# Antibody substitutions against a formate dehydrogenase delta subunit

A helical phenylalanine sits between a stretch of aromatic side chains and a cluster of basic ones on the delta subunit of Neptunomonas formate dehydrogenase. That surface was the site for the antibody Fv designs below. Every structure and every effect on binding came from computational prediction, not from a laboratory test.

Target sequence: MSHSQLDQLIIMANQIADNNHLDTDAESVEFIATHIKKFWARSMKEELIAYAKEGGDKLNVLATQAVMVLSEQYTSRST

Starting design: VH: QITLKESGPTLVKPTQTLTLTCTFSGFSLETKYLYVSWIRQPPGKALEWLALITYMDNKINNPSLKSRLTVTKDTSKNQVVLTMTNMDPVDTATYYCARGSLQTAYAYWGQGTLVTVSS VL: DIQMTQSPSSLSTSVGDRVTITCRASQGIDTSLAWYQQKPGKAPKLLIYEASTLYSGVASRFSGSGSGTDFTFTISSLQPEDVATYFCQQDDDGPRTFGQGTKLEIK

Predicted starting complex, target first:
């Protein structure tokens, strides 16, 4: 996969996080994770999760937390 | 009370561009969690999801039709607009707009509009 | 994209019978599955979302179960007004997809 595709996913995740501040960080994180889960294609989610696991340093704080929530959800599925 | 209604031409010729408008009331597409989708059903066949647009203006198109579809919204008019290029007789279907949310599925549907594509 | 396969494609049974319809996803979707009822000439109506949650105002004879890839829709005692086509639909991924439908008739 090209770096330009991943860069677009990072930008999109950060924009979702920036536009979805709720009353608490925990609520914001859950909402951002649900948004990505339900609106992104599977391959996009997998690519972003892999990036976050390898450091994910271009993701902002809420986006990072949301992607890690999403990662845990997919890890709990059967292998 | 939440309602959606599809409007636009009911007959188009092959190669023409179809433009359909979904006008809704009882909610704003700026409310978090909401999205509006276009879904079509050829006569006697299964439902085919076309596109959606979210409260954040995120847009997702059916990948098999991606280059033909454009979806936009005008929140001040409570409208979502679908544009579909290069219409063909196989695109003859009833076109629905429907509202979904991240917490439920498509709970609210328009009545649908039949679009016939023929010479 | 996630493919949704329903079984059976059609079903004919008697009033009062238990009806079971299945839906299989080509990839795991957790519980991100909805069931719709559609009568001829009408838009679909949501019956069940998140695999098992009954939508408000829907009769209690309708139920759903399953997670992952295999899902079941049940009518505990078929009523005459339940004659319709039933569809499953996944919303675990951005491109939503529908099953091909199960046409239910009374014999």
């Amino acid at each position: 996969m090209s770096h330009s595709q991943l860069d677009q996913l990072i930008i999109m995740a950060n924009q979702i996080a920036d536009n979805n501040h709720l009353d608490t960080d925990a609520e914001s994180v859950e909402f951002i994770a649900t948004h990505i889960k339900k609106f992104w294609a599977r391959s996009m989610k997998e690519e972003l999760i892999a990036y976050a696991k390898e450091g994910g340093d271009k993701l902002n704080v809420l986006a990072t937390q949301a992607v890690m929530v999403l990662s845990e959800q997919y890890t709990s599925r059967s292998t | 009370q939440i309602t959606l209604k599809e409007s636009g031409p009911t007959l188009v010729k092959p190669t023409q561009t179809l433009t359909l408008t979904c006008t809704f009331s009882g909610f704003s597409l700026e409310t978090k969690y909401l999205y509006v989708s276009w879904i079509r059903q050829p006569p006697g066949k299964a439902l085919e999801w076309l596109a959606l647009i979210t409260y954040m203006d995120n847009k997702i198109n059916n990948p098999s039709l991606k280059s033909r579809l454009t979806v936009t919204k005008d929140t001040s008019k409570n409208q979502v607009v679908l544009t579909m290029t290069n219409m063909d007789p196989v695109d003859t279907a009833t076109y629905y707009c429907a509202r979904g949310s991240l917490q439920t599925a498509y709970a609210y549907w328009g009545q649908g509009t039949l679009v016939t594509v023929s010479s | 994209d996630i493919q949704m396969t329903q079984s059976p494609s059609s079903l004919s049974t008697s009033v009062g019978d238990r009806v079971t319809i299945t839906c299989r996803a080509s990839q795991g979707i957790d519980t991100s599955l909805a069931w719709y009822q559609q009568k001829p000439g009408k838009a679909p109506k949501l019956l069940i979302y998140e695999a098992s949650t009954l939508y408000s105002g829907v009769a209690s004879r309708f139920s759903g179960s399953g997670s992952g890839t295999d899902f079941t829709f049940t009518i505990s005692s078929l009523q005459p007004e339940d004659v319709a086509t039933y569809f499953c639909q996944q919303d675990d991924d951005g491109p939503r997809t529908f099953g091909q439908g199960t046409k239910l008739e009374i014999k």

Numbering runs sequentially along each chain rather than following an antibody scheme. Binder residues are marked VH or VL, and all others belong to the target.

## VH Thr54Arg

VH Thr54, in CDR-H2, rested against target Phe39 and was replaced by arginine. The binder's predicted grip was thereby kept about as it was, so the starting design remained the current lead. Arginine still touched Phe39 and hydrogen-bonded to His35, but VH Tyr55 lost its contacts with His35 and Phe31. The gains and losses may have cancelled.

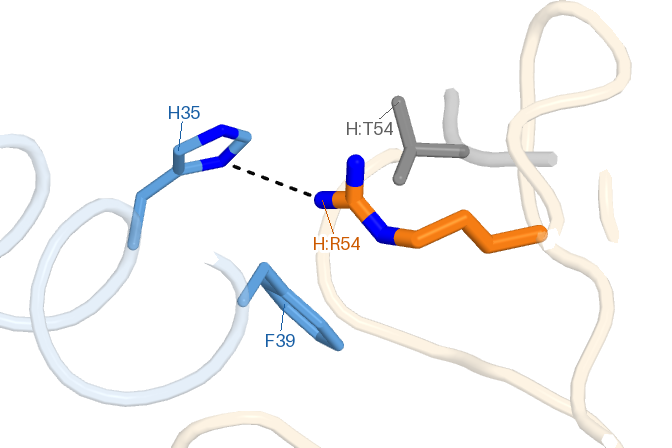
VH Thr54Arg, with the old side chain in gray, the new one in orange, and target His35 and Phe39 in blue. Dashes in these pictures mark polar contacts in a single prediction; the text follows the consensus of the predictions, so the two can differ.

## VL Asp93Leu

VL Asp93, in CDR-L3, only grazed the target around Lys37, Trp40 and Arg42. Leucine here made for a worse predicted binder. No reliable pose emerged, although a bulky hydrophobic group could plausibly be awkward among so many charges.

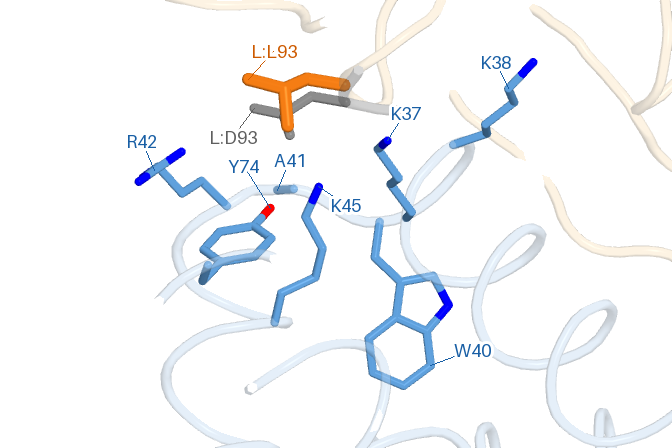
VL Asp93Leu near target Lys37, Lys38, Trp40, Arg42 and Lys45.

## VL Asp91Gln

VL Asp91, in CDR-L3, lay against target Lys38 and formed a salt bridge with it. Relative to the current lead, the glutamine design was predicted to bind worse. Its pose was uncertain, but removing a negative charge from beside Lys38 was the likely cost.

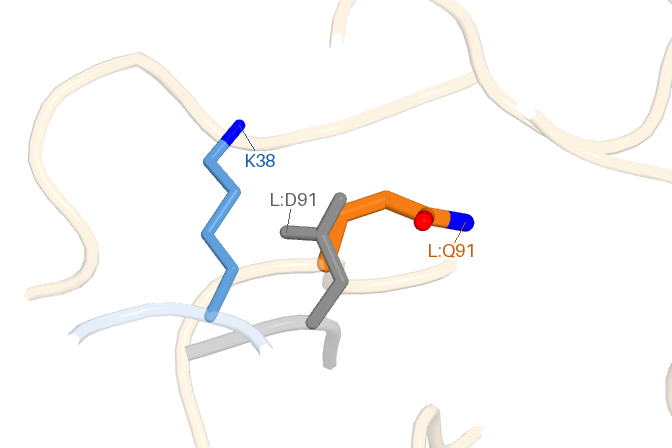
VL Asp91Gln beside target Lys38.

## VH Thr54Asp

Aspartate took the place of VH Thr54, which contacted target Phe39. The computed outcome was a loss of binding. The new contacts could not be assigned with confidence, though a carboxylate next to an aromatic ring may give up water without finding a charged partner.

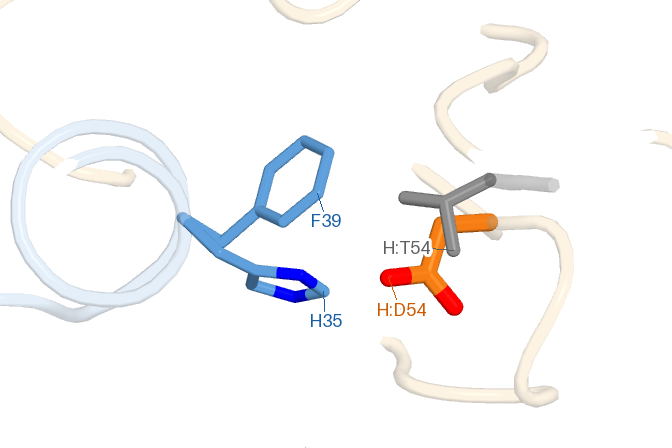
VH Thr54Asp near target His35 and Phe39.

## VH Tyr35Ile

VH Tyr35, in CDR-H1, also leaned on target Phe39 and was changed to isoleucine. The modelled grip was thereby loosened. No dependable pose was obtained, but a shorter, branched side chain probably could not reproduce the contact between the rings.

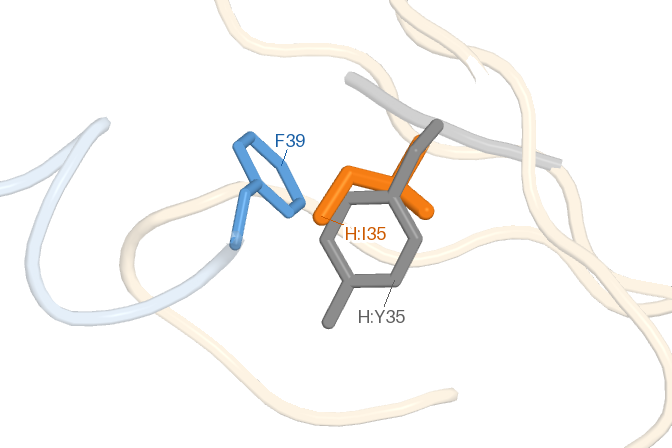
VH Tyr35Ile laid onto the earlier design's pose, beside target Phe39.

## VL Asp92Asn

VL Asp92, in CDR-L3, formed a salt bridge with target Arg42 and a hydrogen bond from its backbone to Lys45. Asparagine made for a better predicted binder, and this design became the current lead. The amide gave up the salt bridge, kept the backbone bond and hydrogen-bonded to Tyr74. A neutral polar group may have suited this spot between VL Asp91 and VL Asp93 better than another acid.

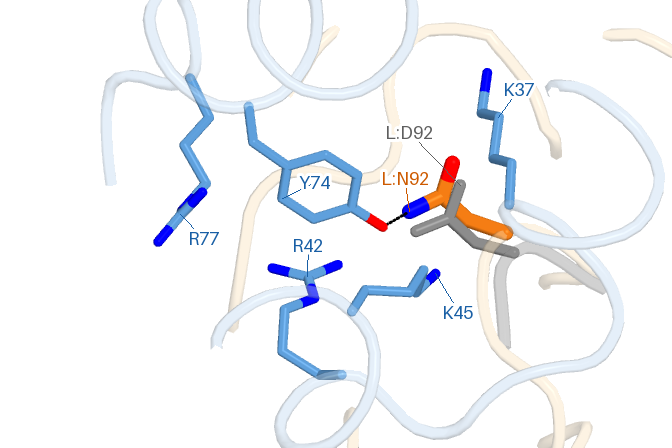
VL Asp92Asn among target Lys37, Arg42, Lys45, Tyr74 and Arg77.

## VL Gly94Asp

VL Gly94, in CDR-L3, shared a backbone-to-backbone hydrogen bond with target Trp40. Relative to the current lead, the aspartate design was expected to bind worse. That bond disappeared, and aspartate merely brushed Trp40, Ala41 and Arg42. The loop may have had trouble accommodating a side chain so close to the target.

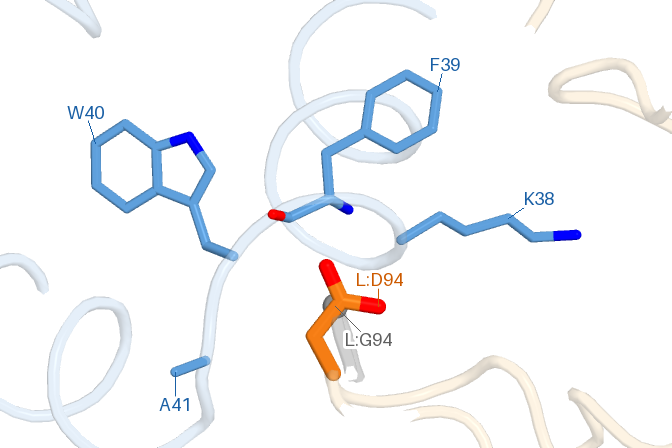
VL Gly94Asp near target Lys38, Phe39, Trp40 and Ala41.

## VH Thr54His

VH Thr54, still against target Phe39, was changed to histidine. The outcome was a predicted gain in binding, and the substitution joined VL Asp92Asn in the current lead. Histidine kept the Phe39 contact, while VH Lys32 gained hydrogen bonds to Asn20 and the Asn19 backbone, and VH Tyr55 bonded to Asn20. A compact, largely neutral ring may have suited Phe39 better than either charged residue had, while helping its neighbours settle.

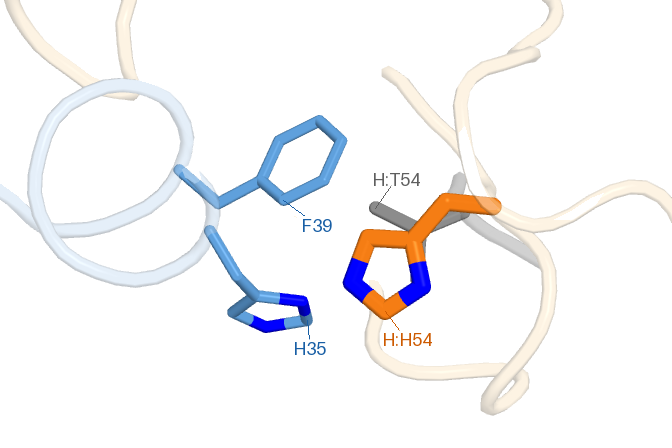
VH Thr54His near target His35 and Phe39.

## VH Tyr33Gly

VH Tyr33, in CDR-H1, had touched target Phe31 at the start but made no consistent contact in the current lead. Replacing it with glycine tightened the predicted grip, and this substitution was also carried forward. Glycine scarcely reached Phe31, but VH Lys32 now lay against Leu22, VH Tyr55 against Asn20 and VH Leu102 against His35, although some hydrogen bonds elsewhere were lost. Removing an idle ring possibly let the loops seat more closely.

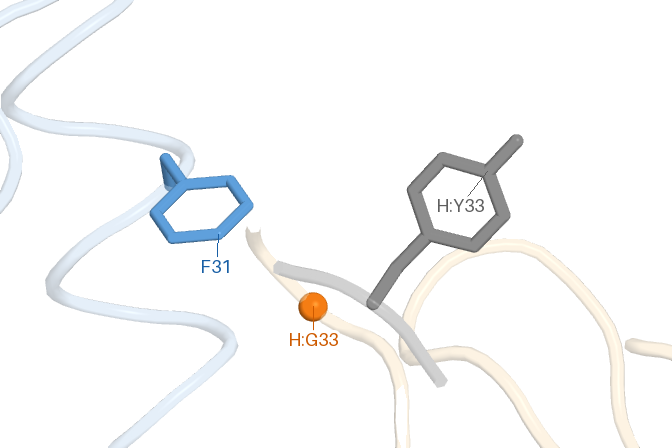
VH Tyr33Gly near target Phe31.

## VH Glu30Ser

VH Glu30, in CDR-H1, had no lasting contact with the target. Serine made for an essentially unchanged binder in the prediction and was not kept. It did not engage the target either, which probably explained the indifference.

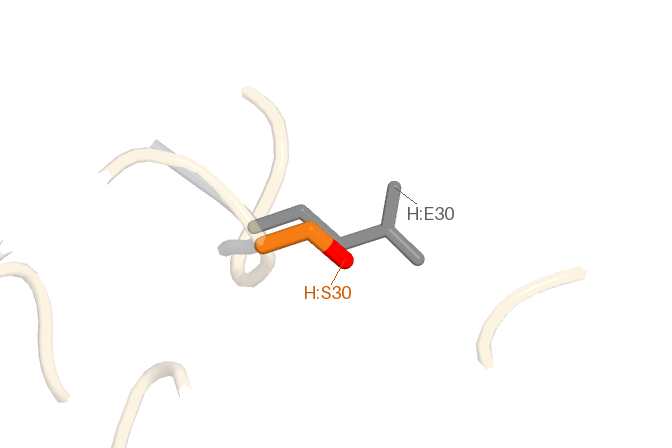
VH Glu30Ser, with no target residue close enough to be drawn.

## VH Leu102Tyr

VH Leu102, in CDR-H3, nestled among target Phe31, Thr34, His35, Lys38 and Phe39, with its backbone hydrogen-bonded to Lys38. Relative to the current lead, the tyrosine design was predicted to bind far worse. Tyrosine gained a hydrogen bond to His35 and kept most of the packing, but lost contact with Lys38. The long, rigid ring probably fitted poorly in a hollow that leucine had filled well.

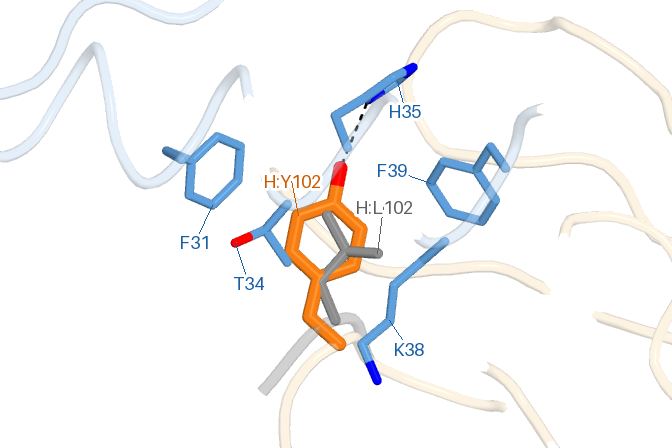
VH Leu102Tyr among target Phe31, Thr34, His35, Lys38 and Phe39.

## VL Asp93Thr

In the current lead, VL Asp93 now lay against target Arg42 and formed salt bridges with Arg42 and Lys45. The computed outcome of substituting threonine was no real change in binding, so aspartate stayed. Threonine hydrogen-bonded to the Trp40 backbone as VL Gly94 let go of it, and VL Arg96 picked up Phe39. These shifts may have offset the lost salt bridges.

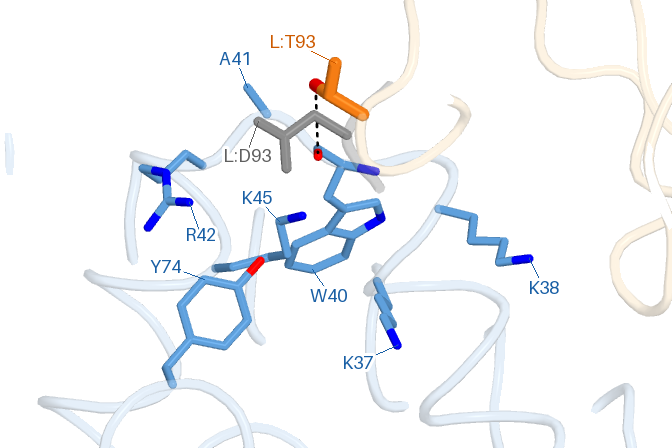
VL Asp93Thr near target Trp40, Arg42 and Lys45.

## VL Asp93Gly

VL Asp93, paired with target Arg42 and Lys45, was next cut back to glycine. The modelled grip stayed about the same, and the current lead stood. Glycine only skimmed the target, and again VL Gly94 lost its Trp40 bond while VL Arg96 met Phe39. This suggested that the salt bridges gave little net benefit.

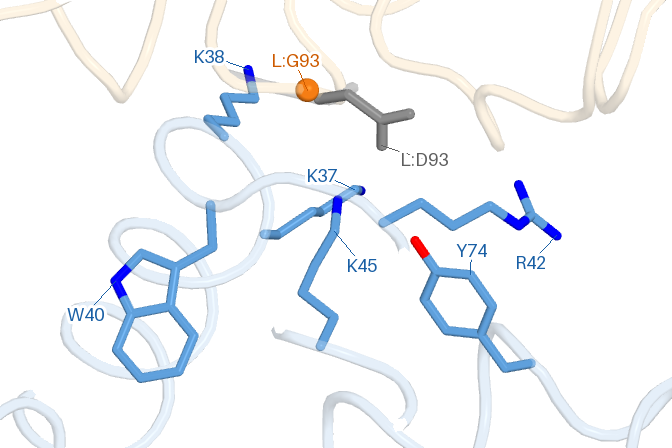
VL Asp93Gly near target Lys37, Lys38, Trp40, Arg42 and Lys45.

## VL Asp30Ser

VL Asp30, in CDR-L1, formed a salt bridge with target Lys37. Serine made for a binder of similar predicted strength and was not adopted. It hydrogen-bonded to the same lysine, so a neutral polar partner was apparently enough.

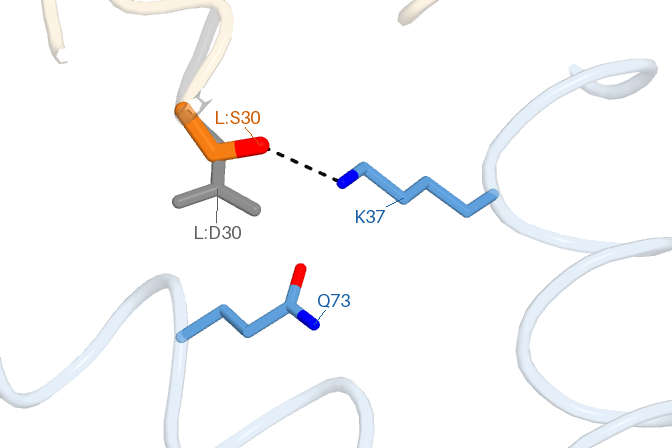
VL Asp30Ser near target Lys37 and Gln73.

## VL Gly94Tyr

Tyrosine replaced VL Gly94, whose backbone was bonded to that of target Trp40. Relative to the current lead, this design was expected to bind worse. The bond survived and the ring lay against Trp40 and Ala41, so the contacts did not explain the loss. Together with the aspartate result, it hinted that the loop needed glycine's small size or backbone freedom.

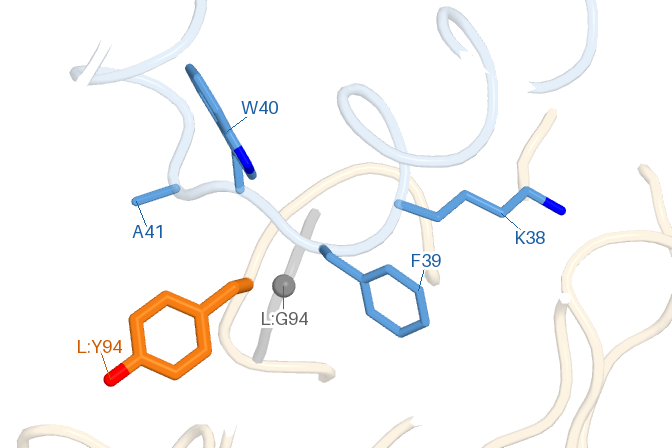
VL Gly94Tyr near target Lys38, Phe39, Trp40 and Ala41.

## VL Asp93Asn

VL Asp93, the charged partner of target Arg42 and Lys45, was swapped for asparagine. The outcome was no real change in predicted binding, and the current lead was retained. Asparagine made only faint contact, with the same exchange of the VL Gly94 bond for VL Arg96 against Phe39. Leucine's earlier penalty therefore probably reflected its hydrophobic bulk or the different background more than the missing charge.

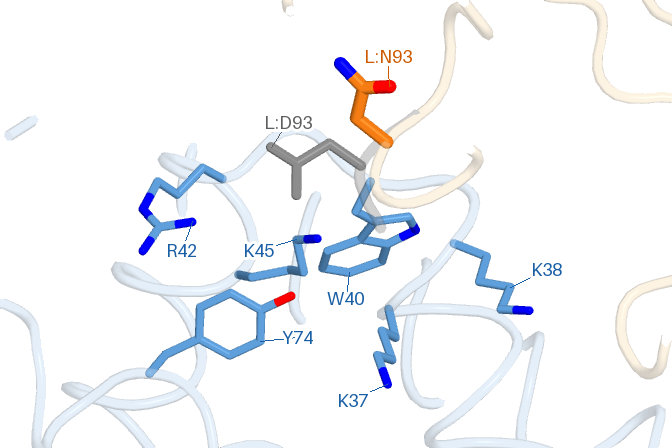
VL Asp93Asn near target Lys37, Lys38, Trp40, Arg42 and Lys45.

## VH Glu30Thr

VH Glu30, still without a regular partner on the target, was changed to threonine. The predicted grip was left much as it was, and glutamate stayed. Like serine, threonine found no stable contact, consistent with a position outside the working interface.

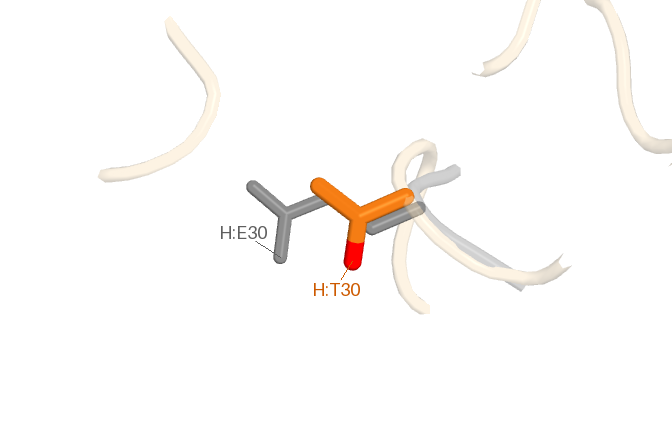
VH Glu30Thr, with no target residue near enough to be shown.

## The final design and what the target favors

The best design carried VL Asp92Asn, VH Thr54His and VH Tyr33Gly, and was predicted to bind far better than the start, with a confidently modelled interface.

Final sequence: VH: QITLKESGPTLVKPTQTLTLTCTFSGFSLETKGLYVSWIRQPPGKALEWLALIHYMDNKINNPSLKSRLTVTKDTSKNQVVLTMTNMDPVDTATYYCARGSLQTAYAYWGQGTLVTVSS VL: DIQMTQSPSSLSTSVGDRVTITCRASQGIDTSLAWYQQKPGKAPKLLIYEASTLYSGVASRFSGSGSGTDFTFTISSLQPEDVATYFCQQDNDGPRTFGQGTKLEIK

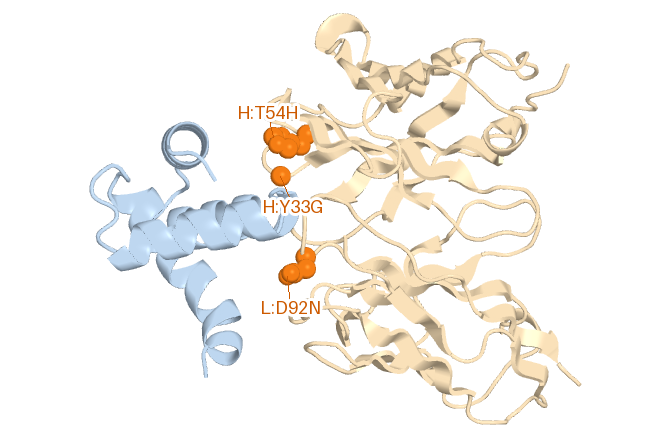
The whole final complex, with the target in pale blue, the binder in pale orange and the side chains that differ from the start as orange spheres.

On the aromatic side of the site, the predictions favored leucine at VH 102 and rings at VH 35 and VH 54 against target Phe39, with glycine preferred to tyrosine at VH 33. VH Leu52 and VH Ile60 completed the surroundings of Phe39, while VH Lys32, VH Tyr55 and VH Met56 covered the region around Asn19 and Asn20, although none of these supporting residues was varied.

On the basic side, they favored aspartate at VL 91 facing target Lys38, which also paired with VL Glu50, along with asparagine at VL 92 and glycine at VL 94. Not every salt bridge appeared necessary, since VL 30 and VL 93 accepted small neutral residues.

The substitutions to avoid, by these predictions, were above all tyrosine at VH 102, then aspartate at VH 54, isoleucine at VH 35, glutamine at VL 91, leucine at VL 93, and aspartate or tyrosine at VL 94.